Biochemist: How does the starting nanobody sit on its target, the PRD domain of Staphylococcus epidermidis GlcT?

Target: LGEDHVVQAVIESVNIINESGLITDDKNLVVALTDHIIYAYKRLKQHQMITNPFVIETKHLYSNAYNVARKVIDKLNKTLDVHFPEDEIGFIALHIASNSEKLSIH

Starting nanobody: EVQLVESGGGLVQPGGSLTLSCAASGFSISGYMMAWYRQAPGKKRELVAGIHNGRLISYMDSVKGRFTISRDNAKNSVYLQMNSLRAEDTAVYYCAALDINIAAYAYWGQGTLVTVSS

Folding the sequences together gives this model.
């Protein structure tokens, strides 16, 4: 995975999330997304499966964050030329919810 | 020296109950999603239940209504109350901590055996 592709993917993801209005301070989100995107891409290239035990529940409890996460994953798929599973939408949604003052899941 | 240590397994008759405990040391579970997995001989390890907080909880279909997962962050522990046990629940049960930042299980316990048999 090239550094330029990771930087582009993170910037695009943060922009989508900021446009949603769910986040007021994206500093922690940038760090989390950078790490997440790197590991998620490596998982796909190594044909490793990921299980998110909370996809359905996250979709219901944090529907706004989930919908934004879907947009993020759609963009990541295009930028990185991959096909992330729905489990990854769930994890991105949790990153968004964790960094939202209104949706915090501490 | 990070550890997850399961306990509470044993031999129980069908219809019986057991409470599994998972004690964490060397880190705080409060920052992790916690899960119970099980693995029967010759089968793949499967997710039984997961808990992030008191509101984000998930169960596999076959244990819904029979098992209850809970966490006590002050005691740094996770529990699995298993009721109405069936022979198909026989397995080694593992506690696991999921790091949501990288979407990967950071820590696994060694497991505790549950045998449901007449």
């Amino acid at each position: 995975l090239g550094e330029d592709h990771v930087v582009q993917a993170v910037i695009e993801s943060v922009n989508i999330i900021n446009e949603s209005g769910l986040i007021t301070d994206d500093k922690n989100l940038v760090v989390a997304l950078t790490d997440h995107i790197i590991y998620a891409y490596k998982r796909l290239k190594q044909h490793q499966m990921i299980t998110n035990p909370f996809v359905i529940e996250t979709k219901h409890l944090y529907s706004n964050a989930y919908n934004v996460a879907r947009k993020v994953i759609d963009k990541l798929n295009k930028t990185l030329d991959v096909h992330f599973p729905e489990d990854e939408i769930g994890f991105i949604a949790l990153h968004i919810a964790s960094n939202s003052e209104k949706l915090s899941i501490h | 020296e990070v550890q997850l240590v399961e306990s509470g397994g044993g031999l129980v008759q069908p219809g019986g109950s057991l409470t599994l405990s998972c004690a964490a040391s060397g880190f705080s579970i409060s920052g992790y999603m916690m899960a119970w997995y099980r693995q029967a001989p010759g089968k793949k390890r499967e997710l039984v239940a997961g808990i992030h907080n008191g509101r984000l909880i998930s169960y596999m279909d076959s244990v819904k209504g029979r098992f209850t997962i809970s966490r006590d962050n002050a005691k740094n522990s996770v529990y699995l109350q298993m009721n109405s046990l069936r022979a198909e629940d026989t397995a080694v049960y593992y506690c696991a901590a999921l790091d949501i930042n990288i979407a990967a299980y950071a820590y696994w316990g060694q497991g505790t055996l549950v045998t449901v048999s007449s």

Structural biologist: All the structures and binding outcomes here are computed rather than measured. Numbering runs sequentially along each chain, without an antibody scheme.

The binder's CDR3 lies against target Tyr39, Phe91 and His95, with backbone hydrogen bonds to Arg43 and His95. Its CDR2 covers target Phe54, Glu57 and Leu61, while Met33 in CDR1 also meets Phe54 and framework Leu47 rests on target Pro53.

Biochemist: How does a binder with Ser58→Gly and Ile100→Leu compare with the start?

Structural biologist: In CDR2, Ser58 touches target Phe54 and hydrogen-bonds to Glu57 and the Pro53 backbone. In CDR3, Ile100's backbone bonds to target His95. The mutant is predicted to underperform, so the start stays. No reliable pose emerges, though losing the serine hydroxyl may contribute.

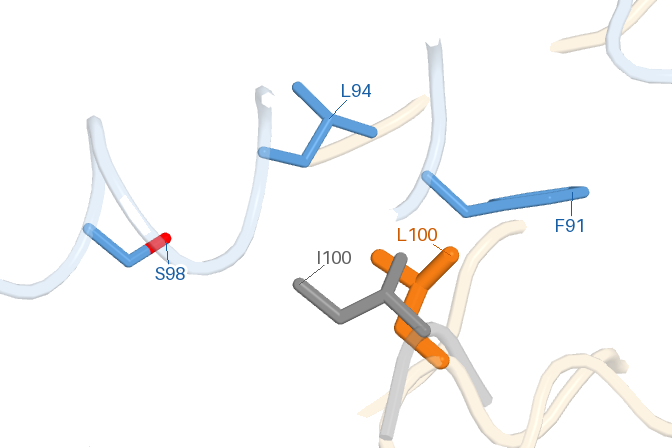
Ile100→Leu beside target Phe91, Leu94 and Ser98, with the old side chain gray, the new one orange and target residues blue. Throughout, dashed lines are the polar contacts of just the one model drawn; only those that persist from model to model count as bonds in the text.

Biochemist: What's the binding outcome of Ser58→Ala with Ala103→Lys?

Structural biologist: Ser58 makes those same bonds, while Ala103 in CDR3 nestles against target Ile50 and Phe91, its backbone bonding to Arg43. A reduction is predicted. The placement is uncertain, but alanine lacks the hydroxyl and lysine may be too long.

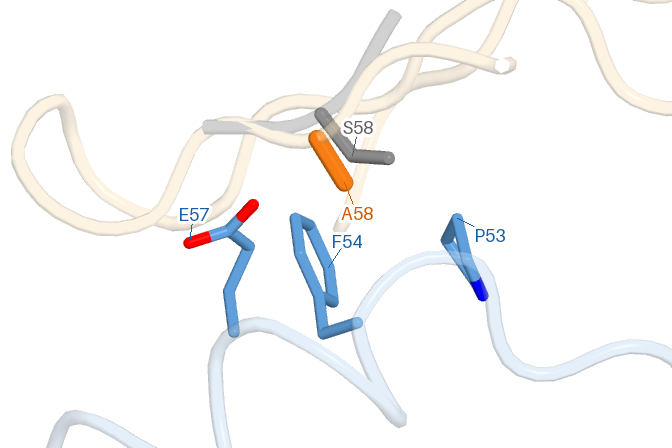
Ser58→Ala beside target Pro53, Phe54 and Glu57.

Biochemist: Do Leu56→Gln and Ala103→Trp compromise recognition?

Structural biologist: Leu56 in CDR2 lies against target Phe54, Glu57 and Leu61, and Ala103 against target Ile50 and Phe91. Yes, predicted recognition suffers. Without a trustworthy pose, I can only suspect that glutamine is too polar or tryptophan too bulky.

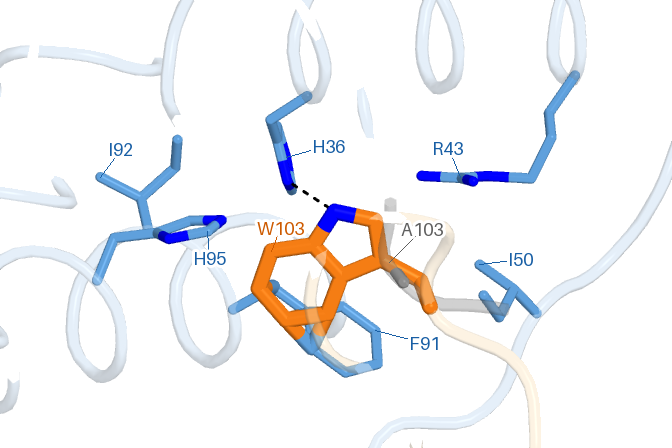
Ala103→Trp among target residues including Arg43, Ile50 and Phe91.

Biochemist: How do Asn53→Val and Ile100→Ser fare against the running best?

Structural biologist: Asn53 in CDR2 grazes target Ile105, and Ile100 has its backbone bond to target His95. This mutant is expected to underperform, leaving the start in place. Its pose is too uncertain to explain why.

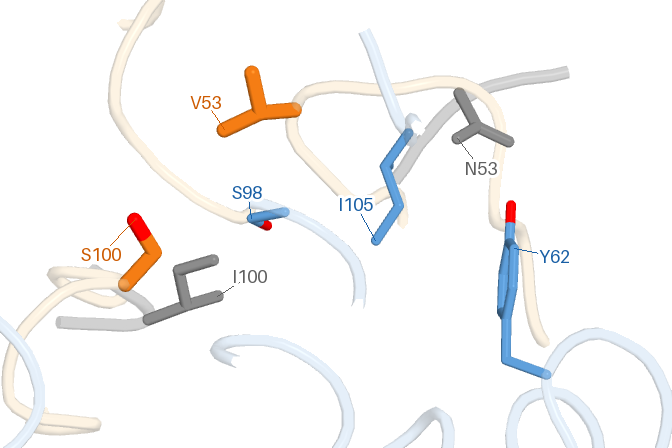
Asn53→Val and Ile100→Ser with target Tyr62, Ser98 and Ile105.

Biochemist: What comes of Asn101→Ser with Ala103→Gly?

Structural biologist: Asn101 in CDR3 leans on target His95, and Ala103 on target Ile50 and Phe91. A slight improvement is predicted, making this the running best. Ser101's backbone bonds to target His36, Gly103 keeps the bond to target Arg43, and binder Arg55 now meets target Leu61. Smaller residues may help the loop settle, though neither mutation can be credited alone.

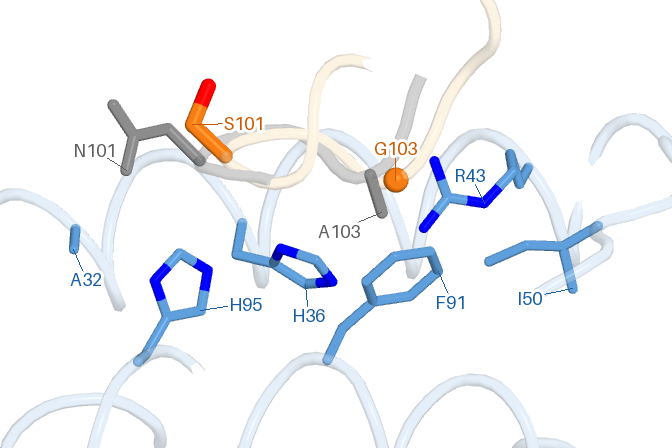
Asn101→Ser and Ala103→Gly near target His36, Arg43, Phe91 and His95.

Biochemist: Is recognition compromised by Ile100→Leu with Ala104→Glu?

Structural biologist: Ile100 now only skims target His36, Phe91 and His95, and Ala104 in CDR3 has no steady partner. No, predicted recognition improves, and both mutations carry forward. Leu100 fits against target Phe91 and Leu94, its backbone bonding to His95. Glu104 lies on target Tyr39 and forms a salt bridge with Arg43. Better hydrophobic fit and charge pairing could both contribute.

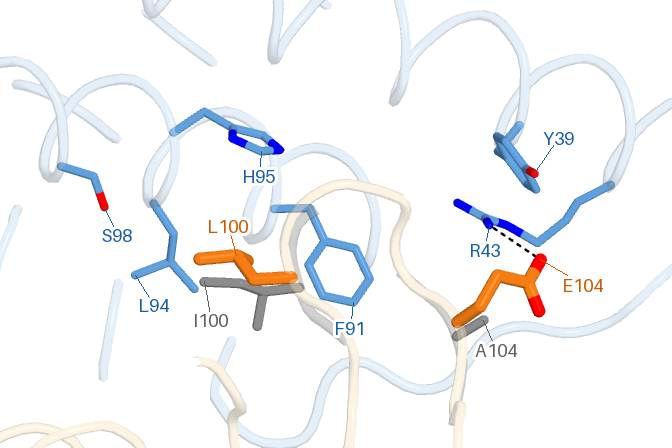
Ile100→Leu and Ala104→Glu near target Tyr39, Arg43, Phe91 and Leu94.

Biochemist: Evaluate Arg55→Met with Glu104→Gly.

Structural biologist: Arg55 in CDR2 now just brushes target Leu61, while Glu104 engages target Tyr39 and Arg43. The pair is predicted to fall short of the running best. Met55 gains packing against target Leu61, Ile105 and His106, but Gly104 hardly reaches the target. The lost salt bridge plausibly outweighs that gain.

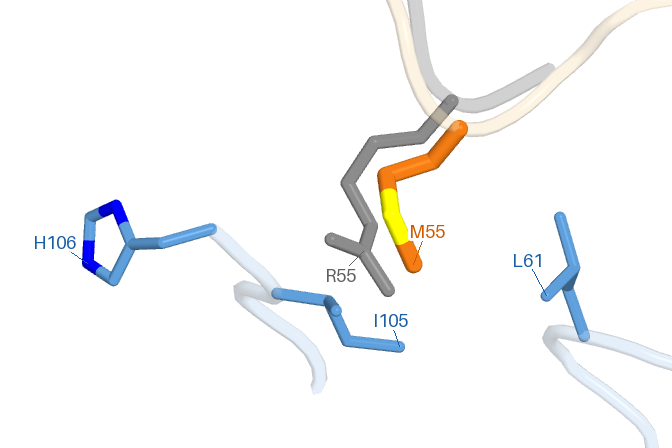
Arg55→Met beside target Leu61, Ile105 and His106.

Biochemist: What's the outcome of Arg55→Val alone?

Structural biologist: Arg55 has only that glancing contact with target Leu61. No meaningful shift is predicted, so arginine stays. Valine lightly touches target Leu61, Tyr62 and His106, apparently exchanging one marginal contribution for another.

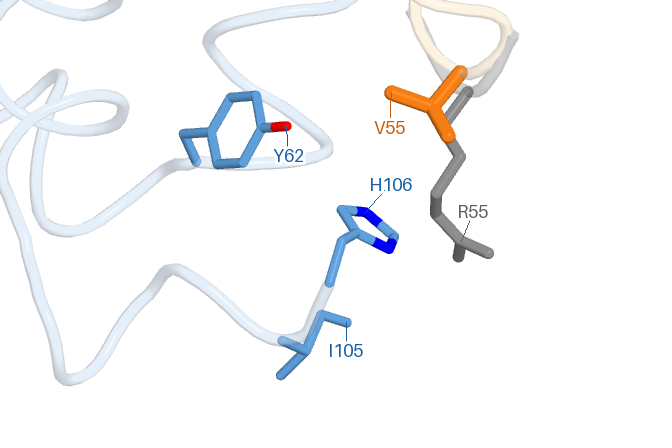
Arg55→Val beside target Tyr62, Ile105 and His106.

Biochemist: Do Ser101→Asn and Ile102→Thr impair recognition?

Structural biologist: Ser101's backbone bonds to target His36. Its neighbor Ile102 contacts target Asp35 and Tyr39, with a backbone bond to Arg43. No, predicted recognition is about unchanged, and neither is kept. Asn101 adds backbone bonding to His36, while Thr102 loses the Asp35 contact and binder Gly103 its Arg43 bond. Gains and losses may cancel.

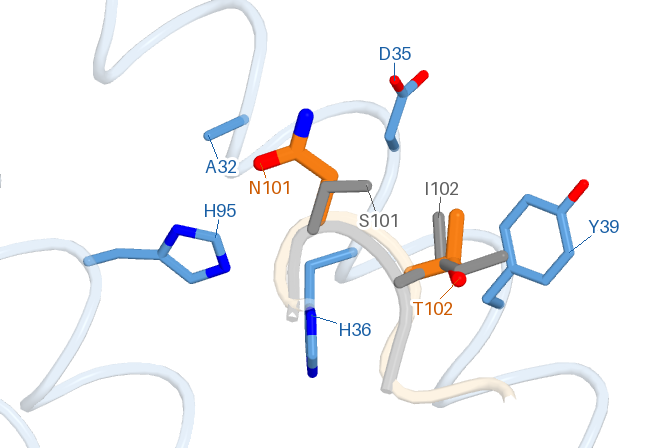
Ser101→Asn and Ile102→Thr near target Asp35, His36 and Tyr39.

Biochemist: How do Arg55→Ile and Ser101→Gly compare with the running best?

Structural biologist: Arg55 grazes target Leu61, and Ser101 bonds to target His36. The mutant is predicted to do slightly better, and both mutations stay. Ile55 settles against Leu61, while Gly101 keeps the His36 bond, which needs no side chain. Either hydrophobic contact or backbone freedom could help.

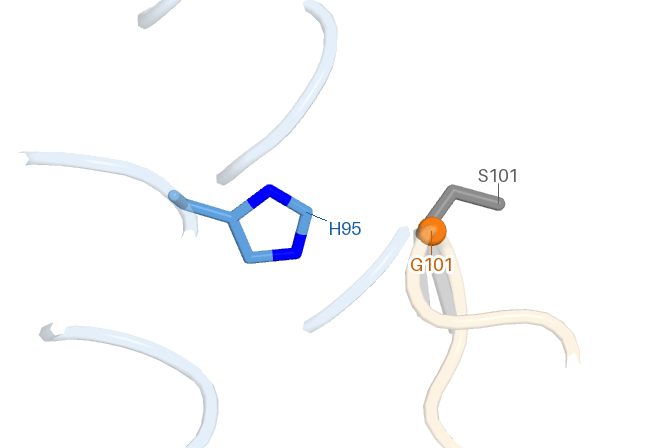
Ser101→Gly beside target His95.

Biochemist: What happens to binding with His52→Leu and Gly101→Ser?

Structural biologist: His52 in CDR2 now rests on target Phe54, and Gly101 bonds to target His36. A large reduction is predicted. Leu52 still meets Phe54, and Ser101's backbone bonds to target His36 and His95. However, binder Leu56 loses target Leu94, and binder Leu100 loses a backbone bond it had acquired to His36. With other contacts gained, this doesn't readily explain so large a drop.

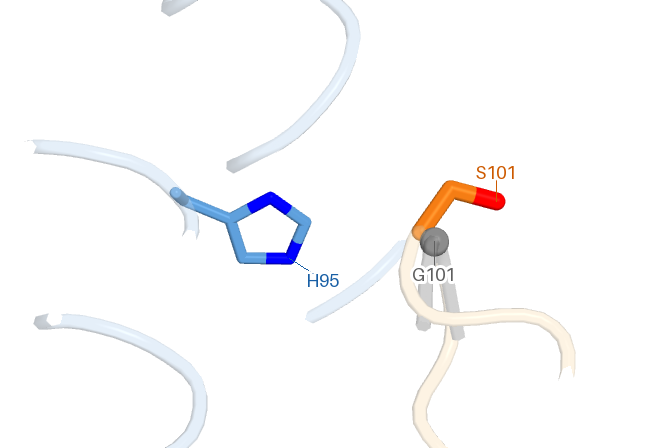
Gly101→Ser beside target His95.

Biochemist: Does Gly101→Asn alone compromise recognition?

Structural biologist: Gly101 holds target His36 through its backbone. Yes, predicted recognition weakens. Asparagine keeps that bond and adds backbone pairing, so the contacts don't explain the loss. Perhaps glycine adopts this loop shape with less strain.

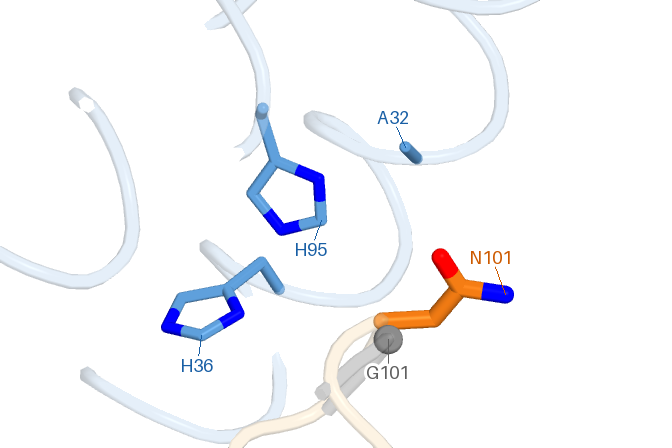
Gly101→Asn beside target Ala32, His36 and His95.

Biochemist: Weigh Gly101→Gln with Glu104→Val against the running best.

Structural biologist: Gly101 bonds to target His36, and Glu104 engages target Tyr39 and Arg43. The mutant is predicted to underperform by a wide margin. Gln101 reaches target Ala32 and makes backbone bonds to His36 and His95, but Val104 scarcely touches Arg43. Losing both the salt bridge and glycine's flexibility is probably costly.

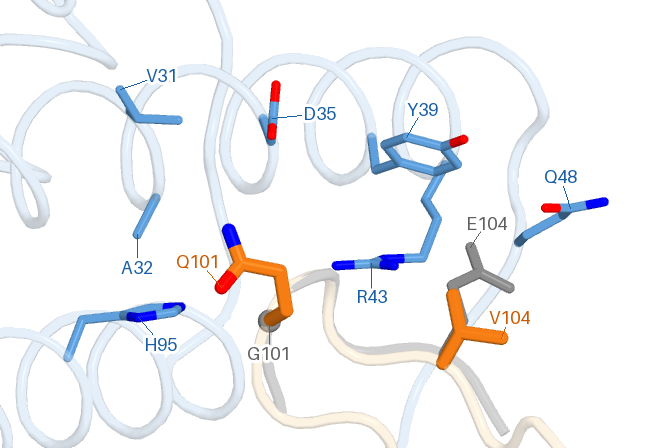
Gly101→Gln and Glu104→Val near target Ala32, Tyr39, Arg43 and His95.

Biochemist: What's the binding outcome of Gly103→Glu with Glu104→Tyr?

Structural biologist: Both old residues hold target Arg43, Gly103 by its backbone and Glu104 by its charge. A large reduction is predicted, with no dependable pose. Tyrosine cannot make the salt bridge, and glutamate may not fit at position 103.

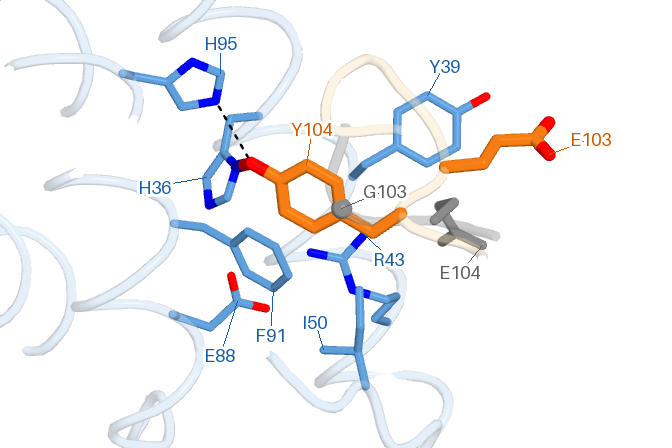
Gly103→Glu and Glu104→Tyr near target Tyr39, Arg43, Ile50 and Phe91.

Biochemist: Do His52→Leu and Ile55→Val hurt recognition?

Structural biologist: His52 sits on target Phe54, and Ile55 on target Leu61. Yes, recognition is expected to decline. Both replacements keep those contacts, but binder Leu100 loses its backbone bonds to target His36 and His95. Both Leu52 mutants fare poorly, which casts suspicion on that mutation without isolating it.

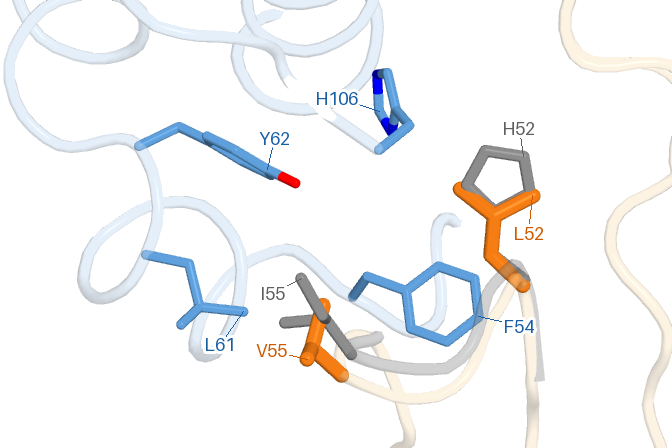
His52→Leu and Ile55→Val with target Phe54, Leu61, Tyr62 and His106.

Biochemist: How does Ile55→Leu with Leu56→Phe compare?

Structural biologist: Ile55 touches target Leu61, while Leu56 sits among target Phe54, Glu57 and Leu94. This mutant is predicted to fall far below the running best. It cannot be placed reliably, though a rigid aromatic ring might crowd the space Leu56 fills.

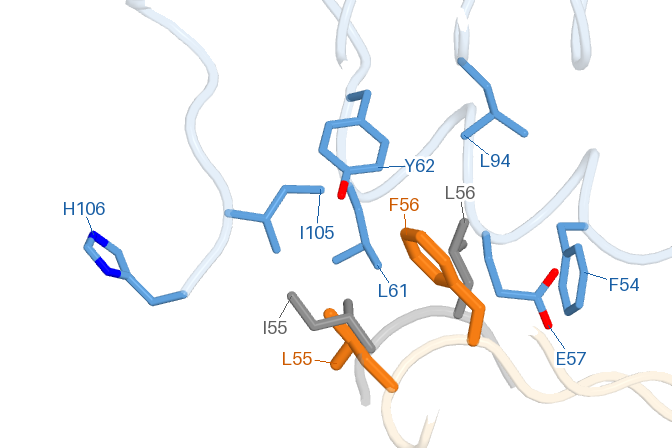
Ile55→Leu and Leu56→Phe near target Phe54, Glu57, Leu61 and Leu94.

Biochemist: What results from Ser58→Thr with Leu100→Ile?

Structural biologist: Ser58 bonds to target Glu57 and the Pro53 backbone, and Leu100 covers target Phe91 and Leu94. No meaningful shift is predicted, so neither is kept. Thr58 retains the Glu57 bond but loses the one to Pro53, and Ile100 covers the same pair. These similar side chains seem to preserve enough of the chemistry.

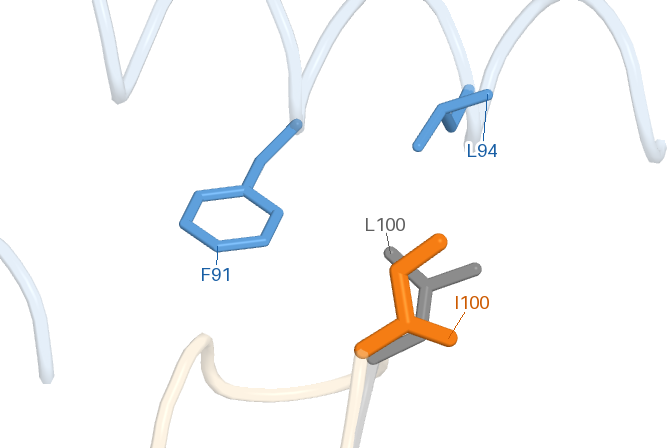
Leu100→Ile beside target Phe91 and Leu94.

Biochemist: Does Ile55→Met compromise recognition?

Structural biologist: Ile55 leans on target Leu61. No, predicted recognition is essentially unaffected, and isoleucine stays. Methionine meets the same leucine, suggesting that this spot tolerates different hydrophobic shapes.

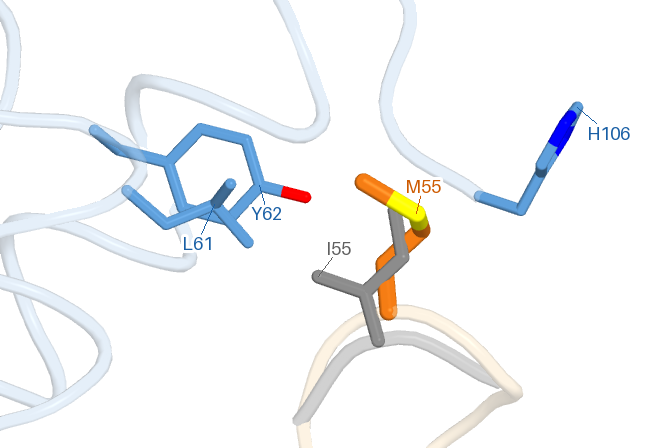
Ile55→Met beside target Leu61, Tyr62 and His106.

Biochemist: Evaluate Met33→Ala against the running best.

Structural biologist: Met33 in CDR1 lies against target Phe54. The mutant is predicted to do better and becomes the running best. Ala33 still touches Phe54, and binder Leu100 now reaches that ring too. Binder Gly101 gains a backbone bond to target His95, although Leu100 loses its backbone bonds and Ser58 its bond to target Glu57. Trimming methionine may let the hydrophobic surfaces fit more closely.

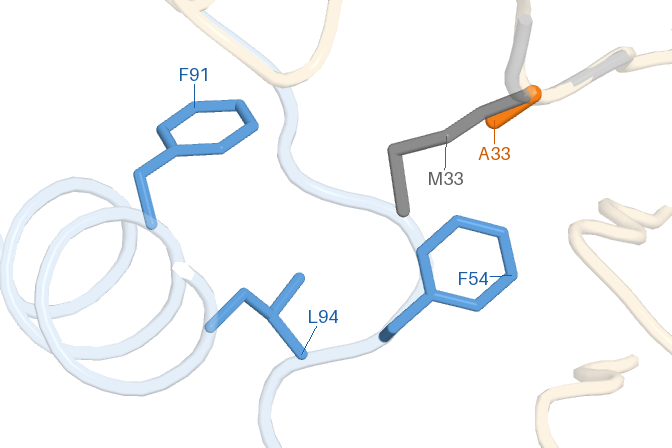
Met33→Ala beside target Phe54, Phe91 and Leu94.

Biochemist: Which design is best overall?

Structural biologist: The one carrying Met33→Ala, Arg55→Ile, Ile100→Leu, Asn101→Gly, Ala103→Gly and Ala104→Glu. It is predicted to bind far better than the start, with a confidently modelled interface.

Its sequence: EVQLVESGGGLVQPGGSLTLSCAASGFSISGYAMAWYRQAPGKKRELVAGIHNGILISYMDSVKGRFTISRDNAKNSVYLQMNSLRAEDTAVYYCAALDLGIGEYAYWGQGTLVTVSS

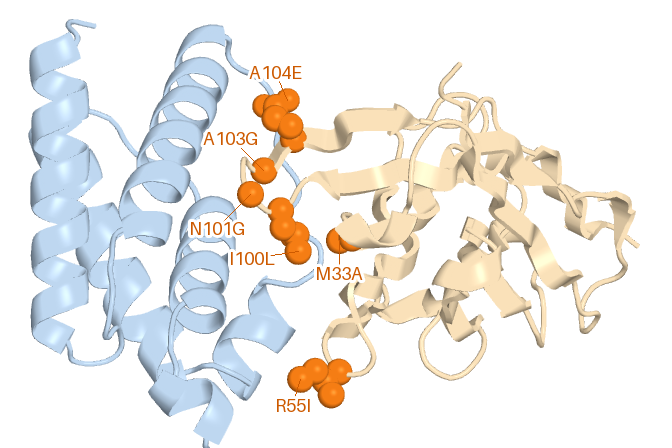
The final complex, with the target pale blue, the binder pale orange and side chains that differ from the start as orange spheres.

Biochemist: So what does this target want from a binder?

Structural biologist: The predictions favor aliphatic side chains over the target's Pro53, Phe54, Phe91 and Leu94, supplied by binder Leu47, Leu56, Leu98 and Leu100, with a small alanine at 33 beside them. In CDR3, they favor glycines at 101 and 103, whose backbones bond to target His36, His95 and Arg43. Binder Ile102 and Glu104 cover target Tyr39, and the glutamate pairs with Arg43's positive charge. In CDR2, they support keeping His52 and a small hydroxyl side chain at 58, while position 55 is tolerant, with isoleucine and methionine serving about equally.

They argue against removing the binder's acid at 104, enlarging 101 or 103, and putting glutamine or phenylalanine at 56. Most of this rests on paired mutations, so the clearest individual preferences are alanine over methionine at 33 and glycine over asparagine at 101.